A histidine stands on one of the helical stretches that form this binding site, among valines and leucines, with an arginine and a lysine elsewhere on the same surface. The target is a dockerin type I repeat-containing protein from Ruminococcus bromii, and the binder is a nanobody (VHH) of 116 residues.

Target sequence: NNNNNNNNNCHDSSKTDNRAVNSDYIISDGMIYGIYSGETVADFKRKTSADAVYRTDGTVAKSGKLKTGFTAVIDSKTYVIAVCGDVTGEGNVNSRDVTLLHKYLCGNAELDGAYLKAADFNLDGEADNRDLVLISRQKN

Starting nanobody: EVQLVESGGGQVETGGSLRLSCQASGSTDPPLLFAWFRQRPGKEREFVATILWEGDEATYGSSVKGRFTISRDNAKSTVYLQMNSLKPEDTAVYYCYAIVDGDESWGQGTQVTVSS

The predicted pose of the binder on its target:
Amino acid sequence: NNNNNNNNNCHDSSKTDNRAVNSDYIISDGMIYGIYSGETVADFKRKTSADAVYRTDGTVAKSGKLKTGFTAVIDSKTYVIAVCGDVTGEGNVNSRDVTLLHKYLCGNAELDGAYLKAADFNLDGEADNRDLVLISRQKN
Amino acid sequence: EVQLVESGGGQVETGGSLRLSCQASGSTDPPLLFAWFRQRPGKEREFVATILWEGDEATYGSSVKGRFTISRDNAKSTVYLQMNSLKPEDTAVYYCYAIVDGDESWGQGTQVTVSS
């Protein structure tokens, strides 16, 4: 399977305004990622046929923005959701996500699992300074 | 439009030090991020250091960590790169970089040459 190198990314649109509808989520290691910021729970459920989506506190999410750290149940399997650039799990991609990623890169914060995956904005398997720059370029 | 003007480059012997400066102008909004990149002879442009407009933390490329220090003066919209313990491998054009309102800007670059 070679889909890891197929140019799926959270692509910044600052120069071209060339946002593609991301219909090809990536499922690996118990996570679903490659999801644009702004995706809704309703659309996610429609695209994946998920039985349920849960917030981090365990309550059912039926509407609103999808956020990093939510979980989805699909065919009796549970996946953790990572939303591109939503490093904090707050749903928006803004300076707080940039600050948290920067602290992680400095060794002064911990990121793992879906939160680390959300930081991998160019989907190259690592969260590094290139991702910091890409996330910083996202317009609020 | 944001303009970035670098200064402080030059020639220095191995083990020496240089301090680069970069002043941003032409925007009423503060930058979110400053960074330094460099392009060594025959190589692609590579990351050197970042600092955010807010906060105390800095990030460094592995080849310069412990030797280079990025800092800023927000009142002057200026970022600095203190380069200590310089090696011939640090010979490069150093570029200032900033993101303001989601838009990136690059300086024209300043040459640093480290002689053996």
């Amino acid at each position: 399977n070679n889909n890891n190198n197929n140019n799926n990314n959270c692509h910044d649109s600052s120069k071209t305004d060339n946002r593609a509808v991301n219909s090809d989520y990536i499922i690996s290691d118990g996570m679903i990622y490659g999801i644009y910021s702004g995706e809704t729970v309703a659309d996610f459920k429609r695209k994946t046929s998920a039985d349920a989506v849960y917030r981090t506190d365990g309550t059912v999410a039926k509407s609103g923005k999808l956020k990093t750290g939510f979980t989805a149940v699909i065919d009796s399997k549970t996946y953790v959701i990572a939303v591109c650039g939503d490093v904090t799990g707050e749903g928006n991609v803004n300076s707080r996500d940039v600050t948290l990623l920067h602290k992680y890169l400095c060794g002064n914060a911990e990121l793992d699992g879906a939160y680390l995956k959300a930081a991998d904005f160019n989907l190259d398997g690592e969260a590094d300074n290139r991702d910091l720059v890409l996330i910083s370029r996202q317009k609020n | 439009e944001v303009q970035l003007v670098e200064s402080g480059g030059g020639q220095v012997e191995t083990g020496g030090s240089l301090r680069l400066s970069c002043q941003a102008s032409g925007s009423t909004d503060p930058p979110l991020l400053f960074a330094w990149f460099r392009q060594r002879p025959g190589k692609e442009r590579e990351f050197v250091a970042t600092i955010l407009w807010e906060g105390d933390e800095a990030t460094y490329g592995s080849s310069v960590k412990g030797r280079f220090t990025i800092s800023r003066d927000n009142a002057k919209s200026t970022v600095y790169l203190q380069m200590n313990s310089l090696k011939p491998e640090d010979t490069a054009v150093y570029y200032c970089y900033a993101i303001v309102d989601g838009d990136e800007s690059w300086g024209q670059g300043t040459q640093v040459t480290v002689s053996s």

Residues are numbered sequentially along each chain, not by an antibody scheme. All structures and outcomes here are model predictions, untested by experiment.

## Design 1: I99V

The mutation under evaluation is I99V, and the result is a tighter predicted binder than the starting nanobody. In CDR3, Ile99 lies against the target's Val133, Ser136 and Arg137. Valine, one carbon smaller, keeps the last two and gives up Val133. Losing a contact does not explain a gain, though the smaller side chain may let the loop settle more comfortably. I99V is carried forward.

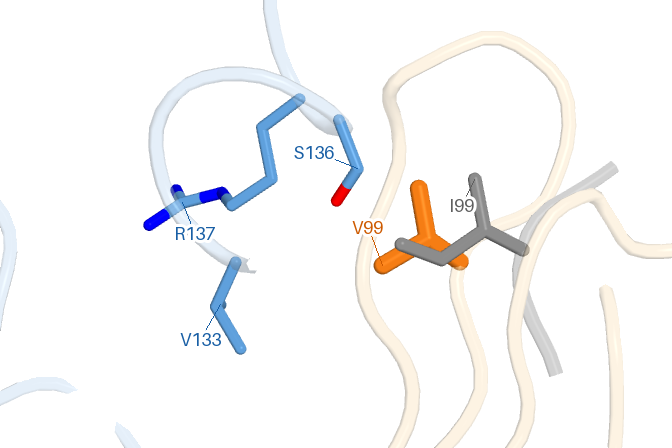
I99V beside target Val133, Ser136 and Arg137, with the old side chain gray, the new one orange and target residues blue. These views use one predicted model apiece and draw its polar contacts as dashes; the text goes by what most predictions agree on, which may be fewer bonds.

## Design 2: L33I

L33I is predicted to leave the nanobody about as able to bind as the best design so far. Either isomer at this CDR1 position rests on the target's Leu132, and binder Glu57 picks up contact with target Cys106. The hydrophobic contact seems indifferent to where the side chain branches. Leu33 stays.

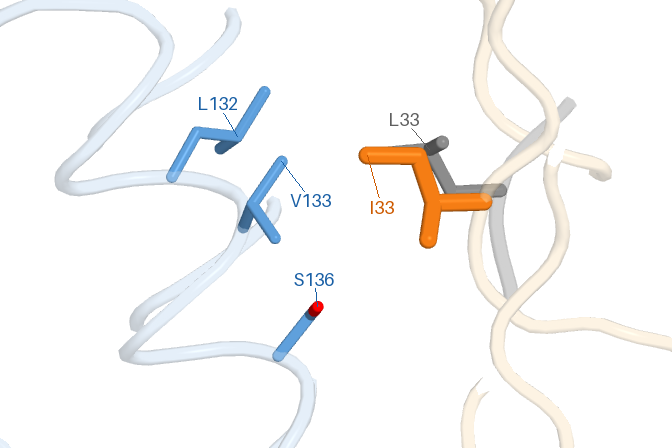
L33I with target Leu132, Val133 and Ser136.

## Design 3: G102L

With G102L, the complex is expected to form far less readily than with the best design so far. The binder's Gly102, in CDR3, only grazes target Ser136, Arg137 and Lys139, and the leucine variant cannot be placed reliably on the target. Glycine permits backbone angles that other residues resist, so the loop's shape may depend on it. Gly102 stays.

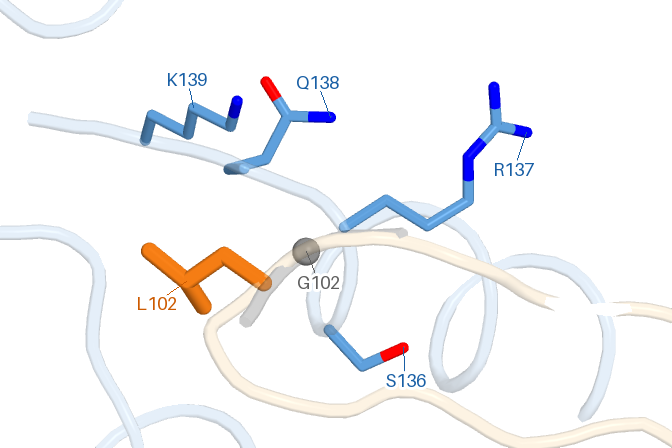
G102L with target Ser136, Arg137, Gln138 and Lys139.

## Design 4: Y97F

The modelled complex bearing Y97F is much looser than that of the best design so far. Tyr97 of CDR3 sits against target Val133, whereas the variant has no dependable binding geometry. Only a hydroxyl is removed, which suggests that it matters, although no hydrogen bond to the target shows why. Tyr97 stays.

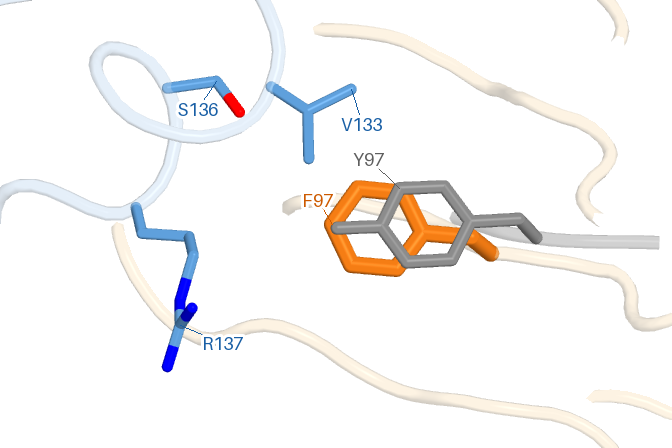
Y97F with target Val133, Ser136 and Arg137.

## Design 5: L32K/G102N

Here L32K/G102N is evaluated, and predicted binding is looser than for the best design so far. Leu32 of CDR1 covers target Ser95, Val98 and Ser136; lysine trades that for a hydrogen bond to the Ser136 backbone. Binder Asn102 meets target Arg137. Elsewhere, binder Leu33 leaves target Leu132, and binder Thr50 loses its hydrogen bond to target His102. Lost nonpolar packing or the lost glycine could be responsible, and neither mutation is kept.

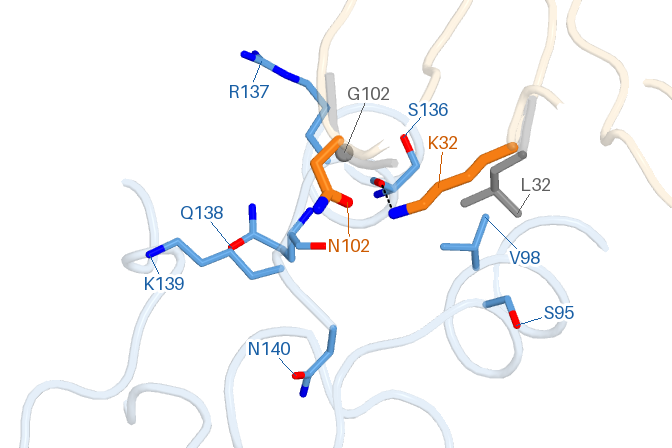
L32K/G102N with target residues including Ser95, Val98, Ser136 and Arg137.

## Design 6: T50Y

T50Y is predicted to leave the nanobody far less able to bind than the best design so far. Thr50 of CDR2 hydrogen-bonds to target His102, but with tyrosine no trustworthy arrangement emerges. A large ring probably does not fit where the small threonine approaches the helix. Thr50 stays.

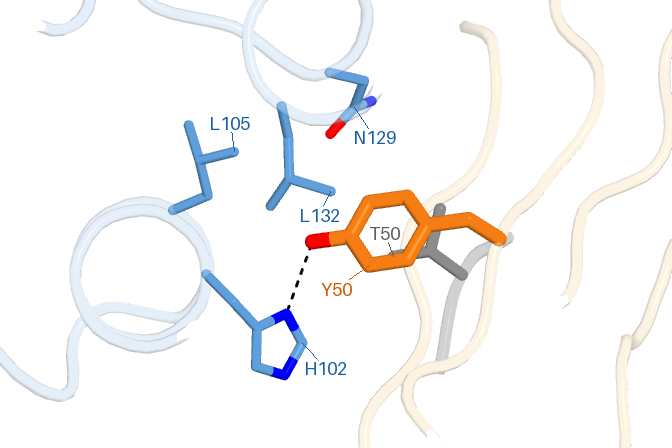
T50Y with target His102, Leu105, Asn129 and Leu132.

## Design 7: L32S/L33I

If the best design so far takes on L32S/L33I, its complex is expected to form less readily. Binder Ser32 merely brushes target Ser136, abandoning leucine's contacts with Ser95 and Val98. Binder Ile33 touches target Leu132 and Ser136, and binder Glu57 gains target Cys106. Since L33I alone is about neutral, the likely cost is L32S: serine seems too short and polar to cover this patch. Both mutations are dropped.

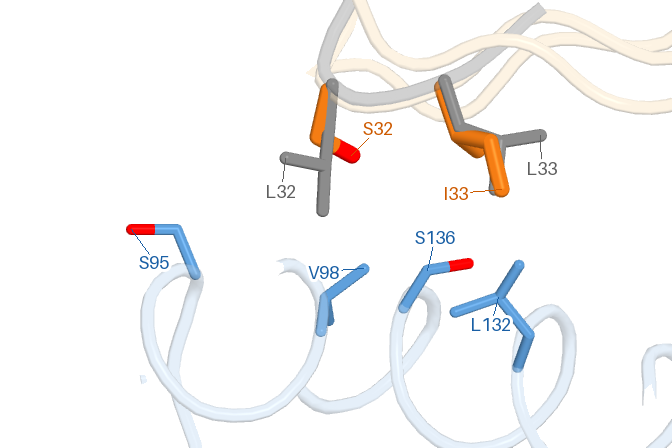
L32S/L33I with target Ser95, Val98, Leu132 and Ser136.

## Design 8: Y97R/V99Q

The complex bearing Y97R/V99Q is computed to be far looser than that of the best design so far. Binder Tyr97 and Val99 together lie over target Val133, Ser136 and Arg137; their replacements yield no reliable placement. Flexible charged or polar side chains plausibly suit the surface around Val133 poorly, but their effects cannot be separated. Neither is kept.

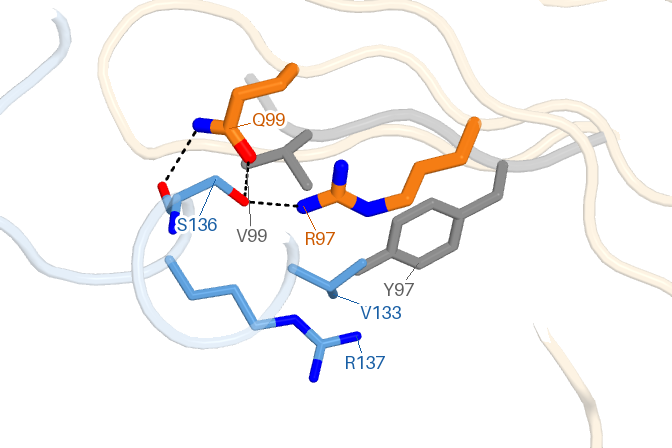
Y97R/V99Q with target Val133, Ser136 and Arg137.

## Design 9: A58G/E104D

The pair under evaluation is A58G/E104D, and it gives a tighter predicted binder than the best design so far. In CDR2, Gly58 barely reaches target His102 and Cys106, like the alanine before it. In CDR3, Asp104 preserves glutamate's packing and salt bridge with target Arg137. Binder Glu57 shifts its packing from target Asn108 to Cys106, and binder Thr50 loses its hydrogen bond to target His102.

A shorter acid may hold the salt bridge with less loss of freedom, or glycine may relax CDR2. Neither is tested alone, and both are carried forward.

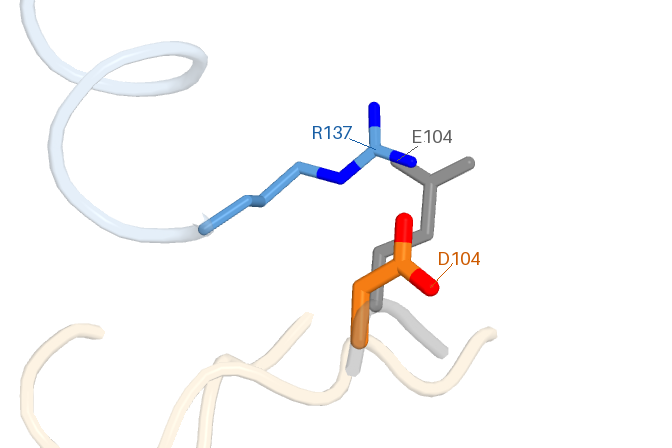
E104D with target Arg137.

## Design 10: E57T/G102W

E57T/G102W is predicted to leave the nanobody less able to bind than the best design so far. In CDR2, Thr57 still touches target Cys106 and makes a backbone hydrogen bond to target His102, but glutamate's hydrogen bond to Asn108 is gone. Binder Trp102 spreads over target Asn94, Ser95, Ser136, Gln138 and Lys139, far more than glycine reaches. Added contact apparently fails to repay the loss of the glycine, the glutamate or both. The pair is dropped.

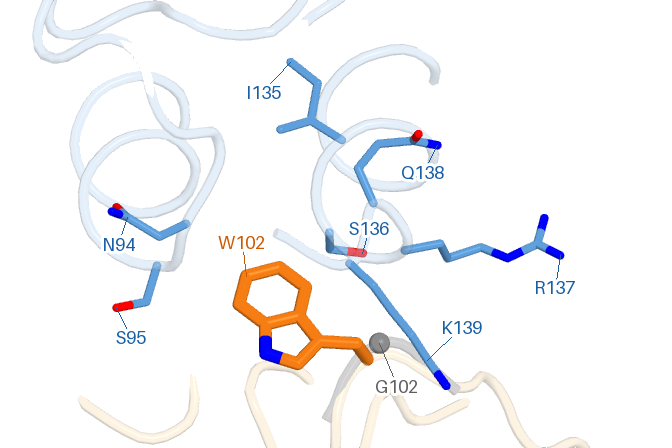
G102W with target residues including Asn94, Ser95, Ser136, Gln138 and Lys139.

## Design 11: D101N

With D101N, the complex is expected to form about as readily as with the best design so far. Both aspartate and asparagine at this CDR3 position only skim target Lys139, so the negative charge seems to contribute little. The mutation is not adopted.

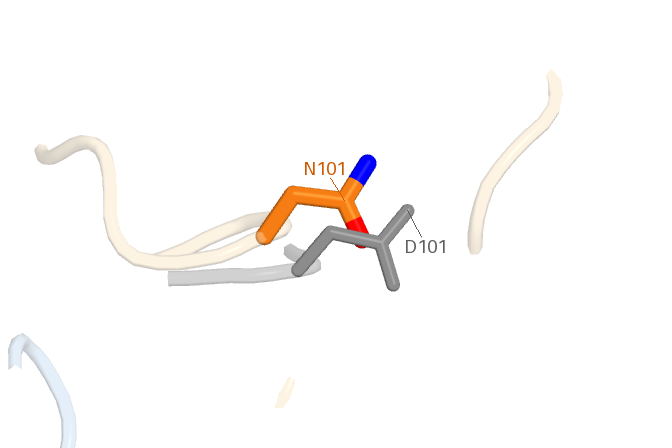
D101N, with no target residue near enough to draw.

## Design 12: F34Y/D101K

The modelled complex bearing F34Y/D101K is tighter than that of the best design so far. Position 34 of CDR1 has no lasting target contact with either ring, and binder Lys101 remains at the fringe of target Lys139. The contacts do not explain the gain, which might arise within the nanobody's own loops. Both mutations are carried forward.

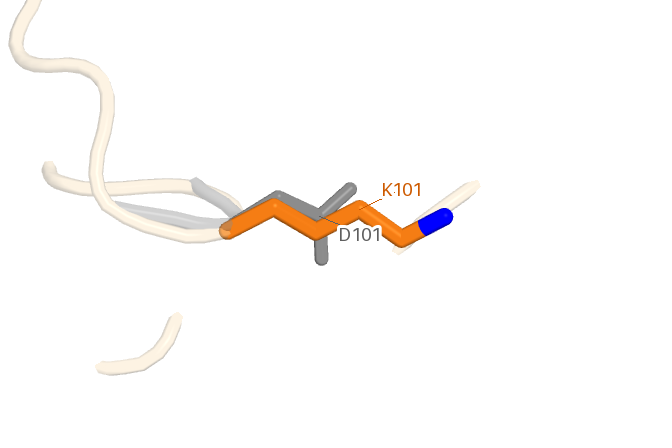
D101K, with no target residue within drawing range.

## Design 13: G102D/D103G

Now G102D/D103G is evaluated, and predicted binding is far looser than for the best design so far. Binder Asp103 loses its salt bridge with target Lys139, and neither new CDR3 residue holds a steady target contact. An acid moved one position along apparently cannot stand in, and moving the glycine may also reshape the loop. The pair is dropped.

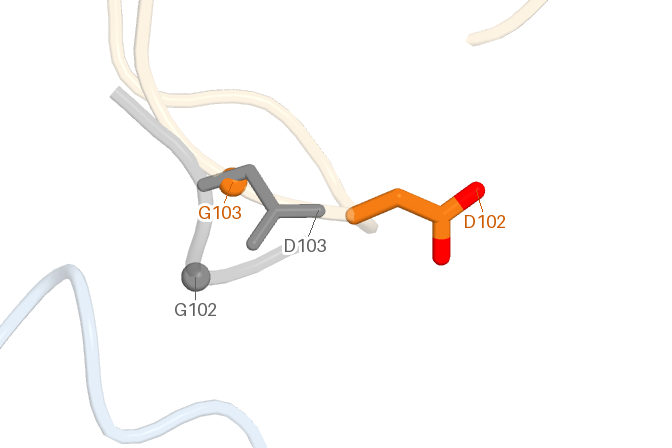
G102D/D103G, with the old binder laid onto the new pose and no target residue close enough to draw.

## Design 14: T59V

T59V is predicted to leave the nanobody less able to bind than the best design so far. Thr59 of CDR2 rests on target His102 and Leu105 and hydrogen-bonds to Asn129. Valine has nearly the same shape and keeps the packing, but lacks the hydroxyl for that bond, which is the likely cost. Binder Leu33 also loses contact with target Ser136. Thr59 stays.

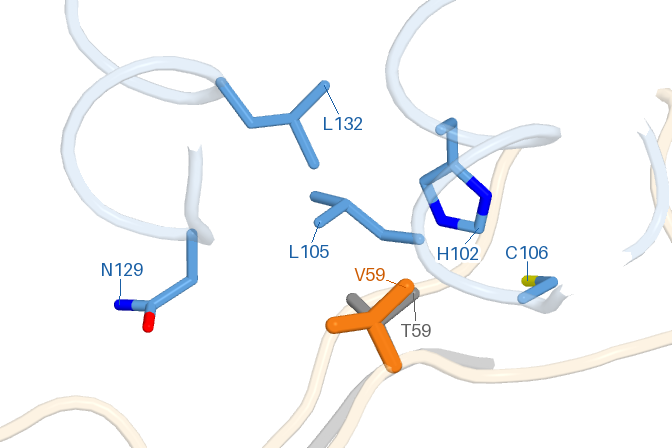
T59V with target His102, Leu105, Cys106, Asn129 and Leu132.

## Design 15: E57D/Y97F

If the best design so far takes on E57D/Y97F, its complex is expected to form less readily. Binder Asp57 keeps the contact with target Cys106 and the hydrogen bond to Asn108, but loses the backbone hydrogen bond to target His102. Binder Phe97 still meets target Val133, while binder Leu33 slips off target Ser136. Y97F is a suspect, given design 4, but the background differs and E57D may contribute. Neither is kept.

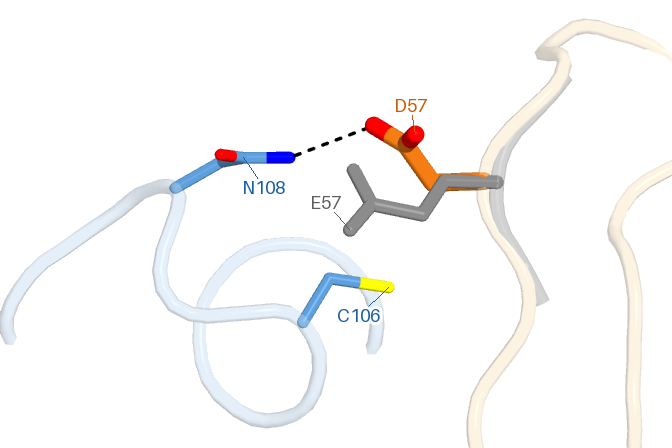
E57D with target Cys106 and Asn108.

## Design 16: E57D/D104R

The complex bearing E57D/D104R is computed to be much looser than that of the best design so far. Beforehand, binder Glu57 engages target His102, Cys106 and Asn108, and binder Asp104 pairs with target Arg137. The variant cannot be positioned with confidence. Replacing a salt bridge with two positive charges is the probable problem, although D104R is not isolated. Both are dropped.

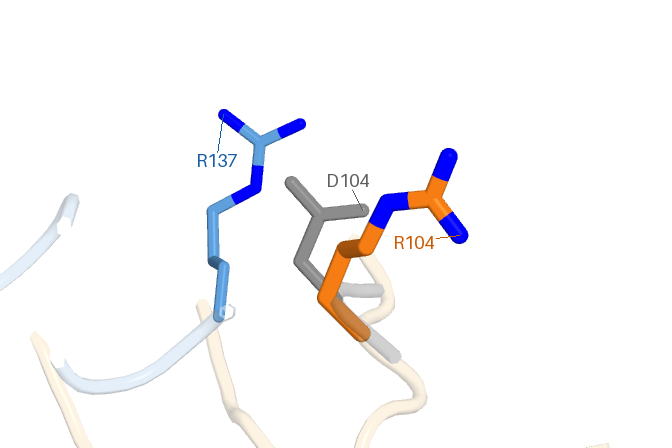
D104R beside target Arg137, with the variant laid onto the earlier design's pose.

## What the predictions favor

The best design overall is design 12, which carries F34Y/A58G/I99V/D101K/E104D. It is predicted to bind far better than the starting nanobody, and its modelled interface is moderately confident.

Final sequence: EVQLVESGGGQVETGGSLRLSCQASGSTDPPLLYAWFRQRPGKEREFVATILWEGDEGTYGSSVKGRFTISRDNAKSTVYLQMNSLKPEDTAVYYCYAVVKGDDSWGQGTQVTVSS

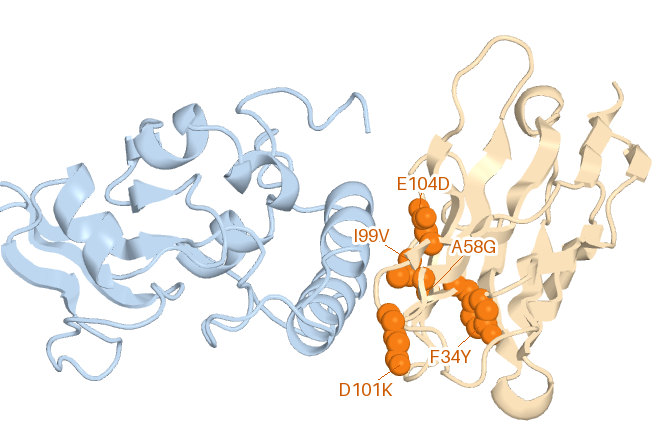
The whole final complex, with the target pale blue, the binder pale orange and side chains that differ from the start as orange spheres.

Against the target's helices, the predictions favor nonpolar and aromatic packing. Binder Leu32 covers target Ser95, Val98 and Ser136, and binder position 33 accepts leucine or isoleucine. Binder Tyr97, preferred over phenylalanine, sits on target Val133, and a compact Val99 on target Ser136. Binder Phe47 and Leu52, never varied, add contacts with target Asn129 and with Thr99 and His102, respectively.

Around this packing, they favor well-placed polar groups: binder Thr59 for target Asn129, binder Glu57 for target His102 and Asn108, and binder aspartates at 103 and 104 for target Lys139 and Arg137. The binder's Gly58 with Asp104, and Tyr34 with Lys101, are supported only as pairs.

Within the binder, the predictions argue against a bulky ring at 50, removing the hydroxyl at 59 or 97, and replacing Gly102. On the evidence of paired mutations, they also disfavor polar residues at 32 and giving up either acid that faces the target's positive charges.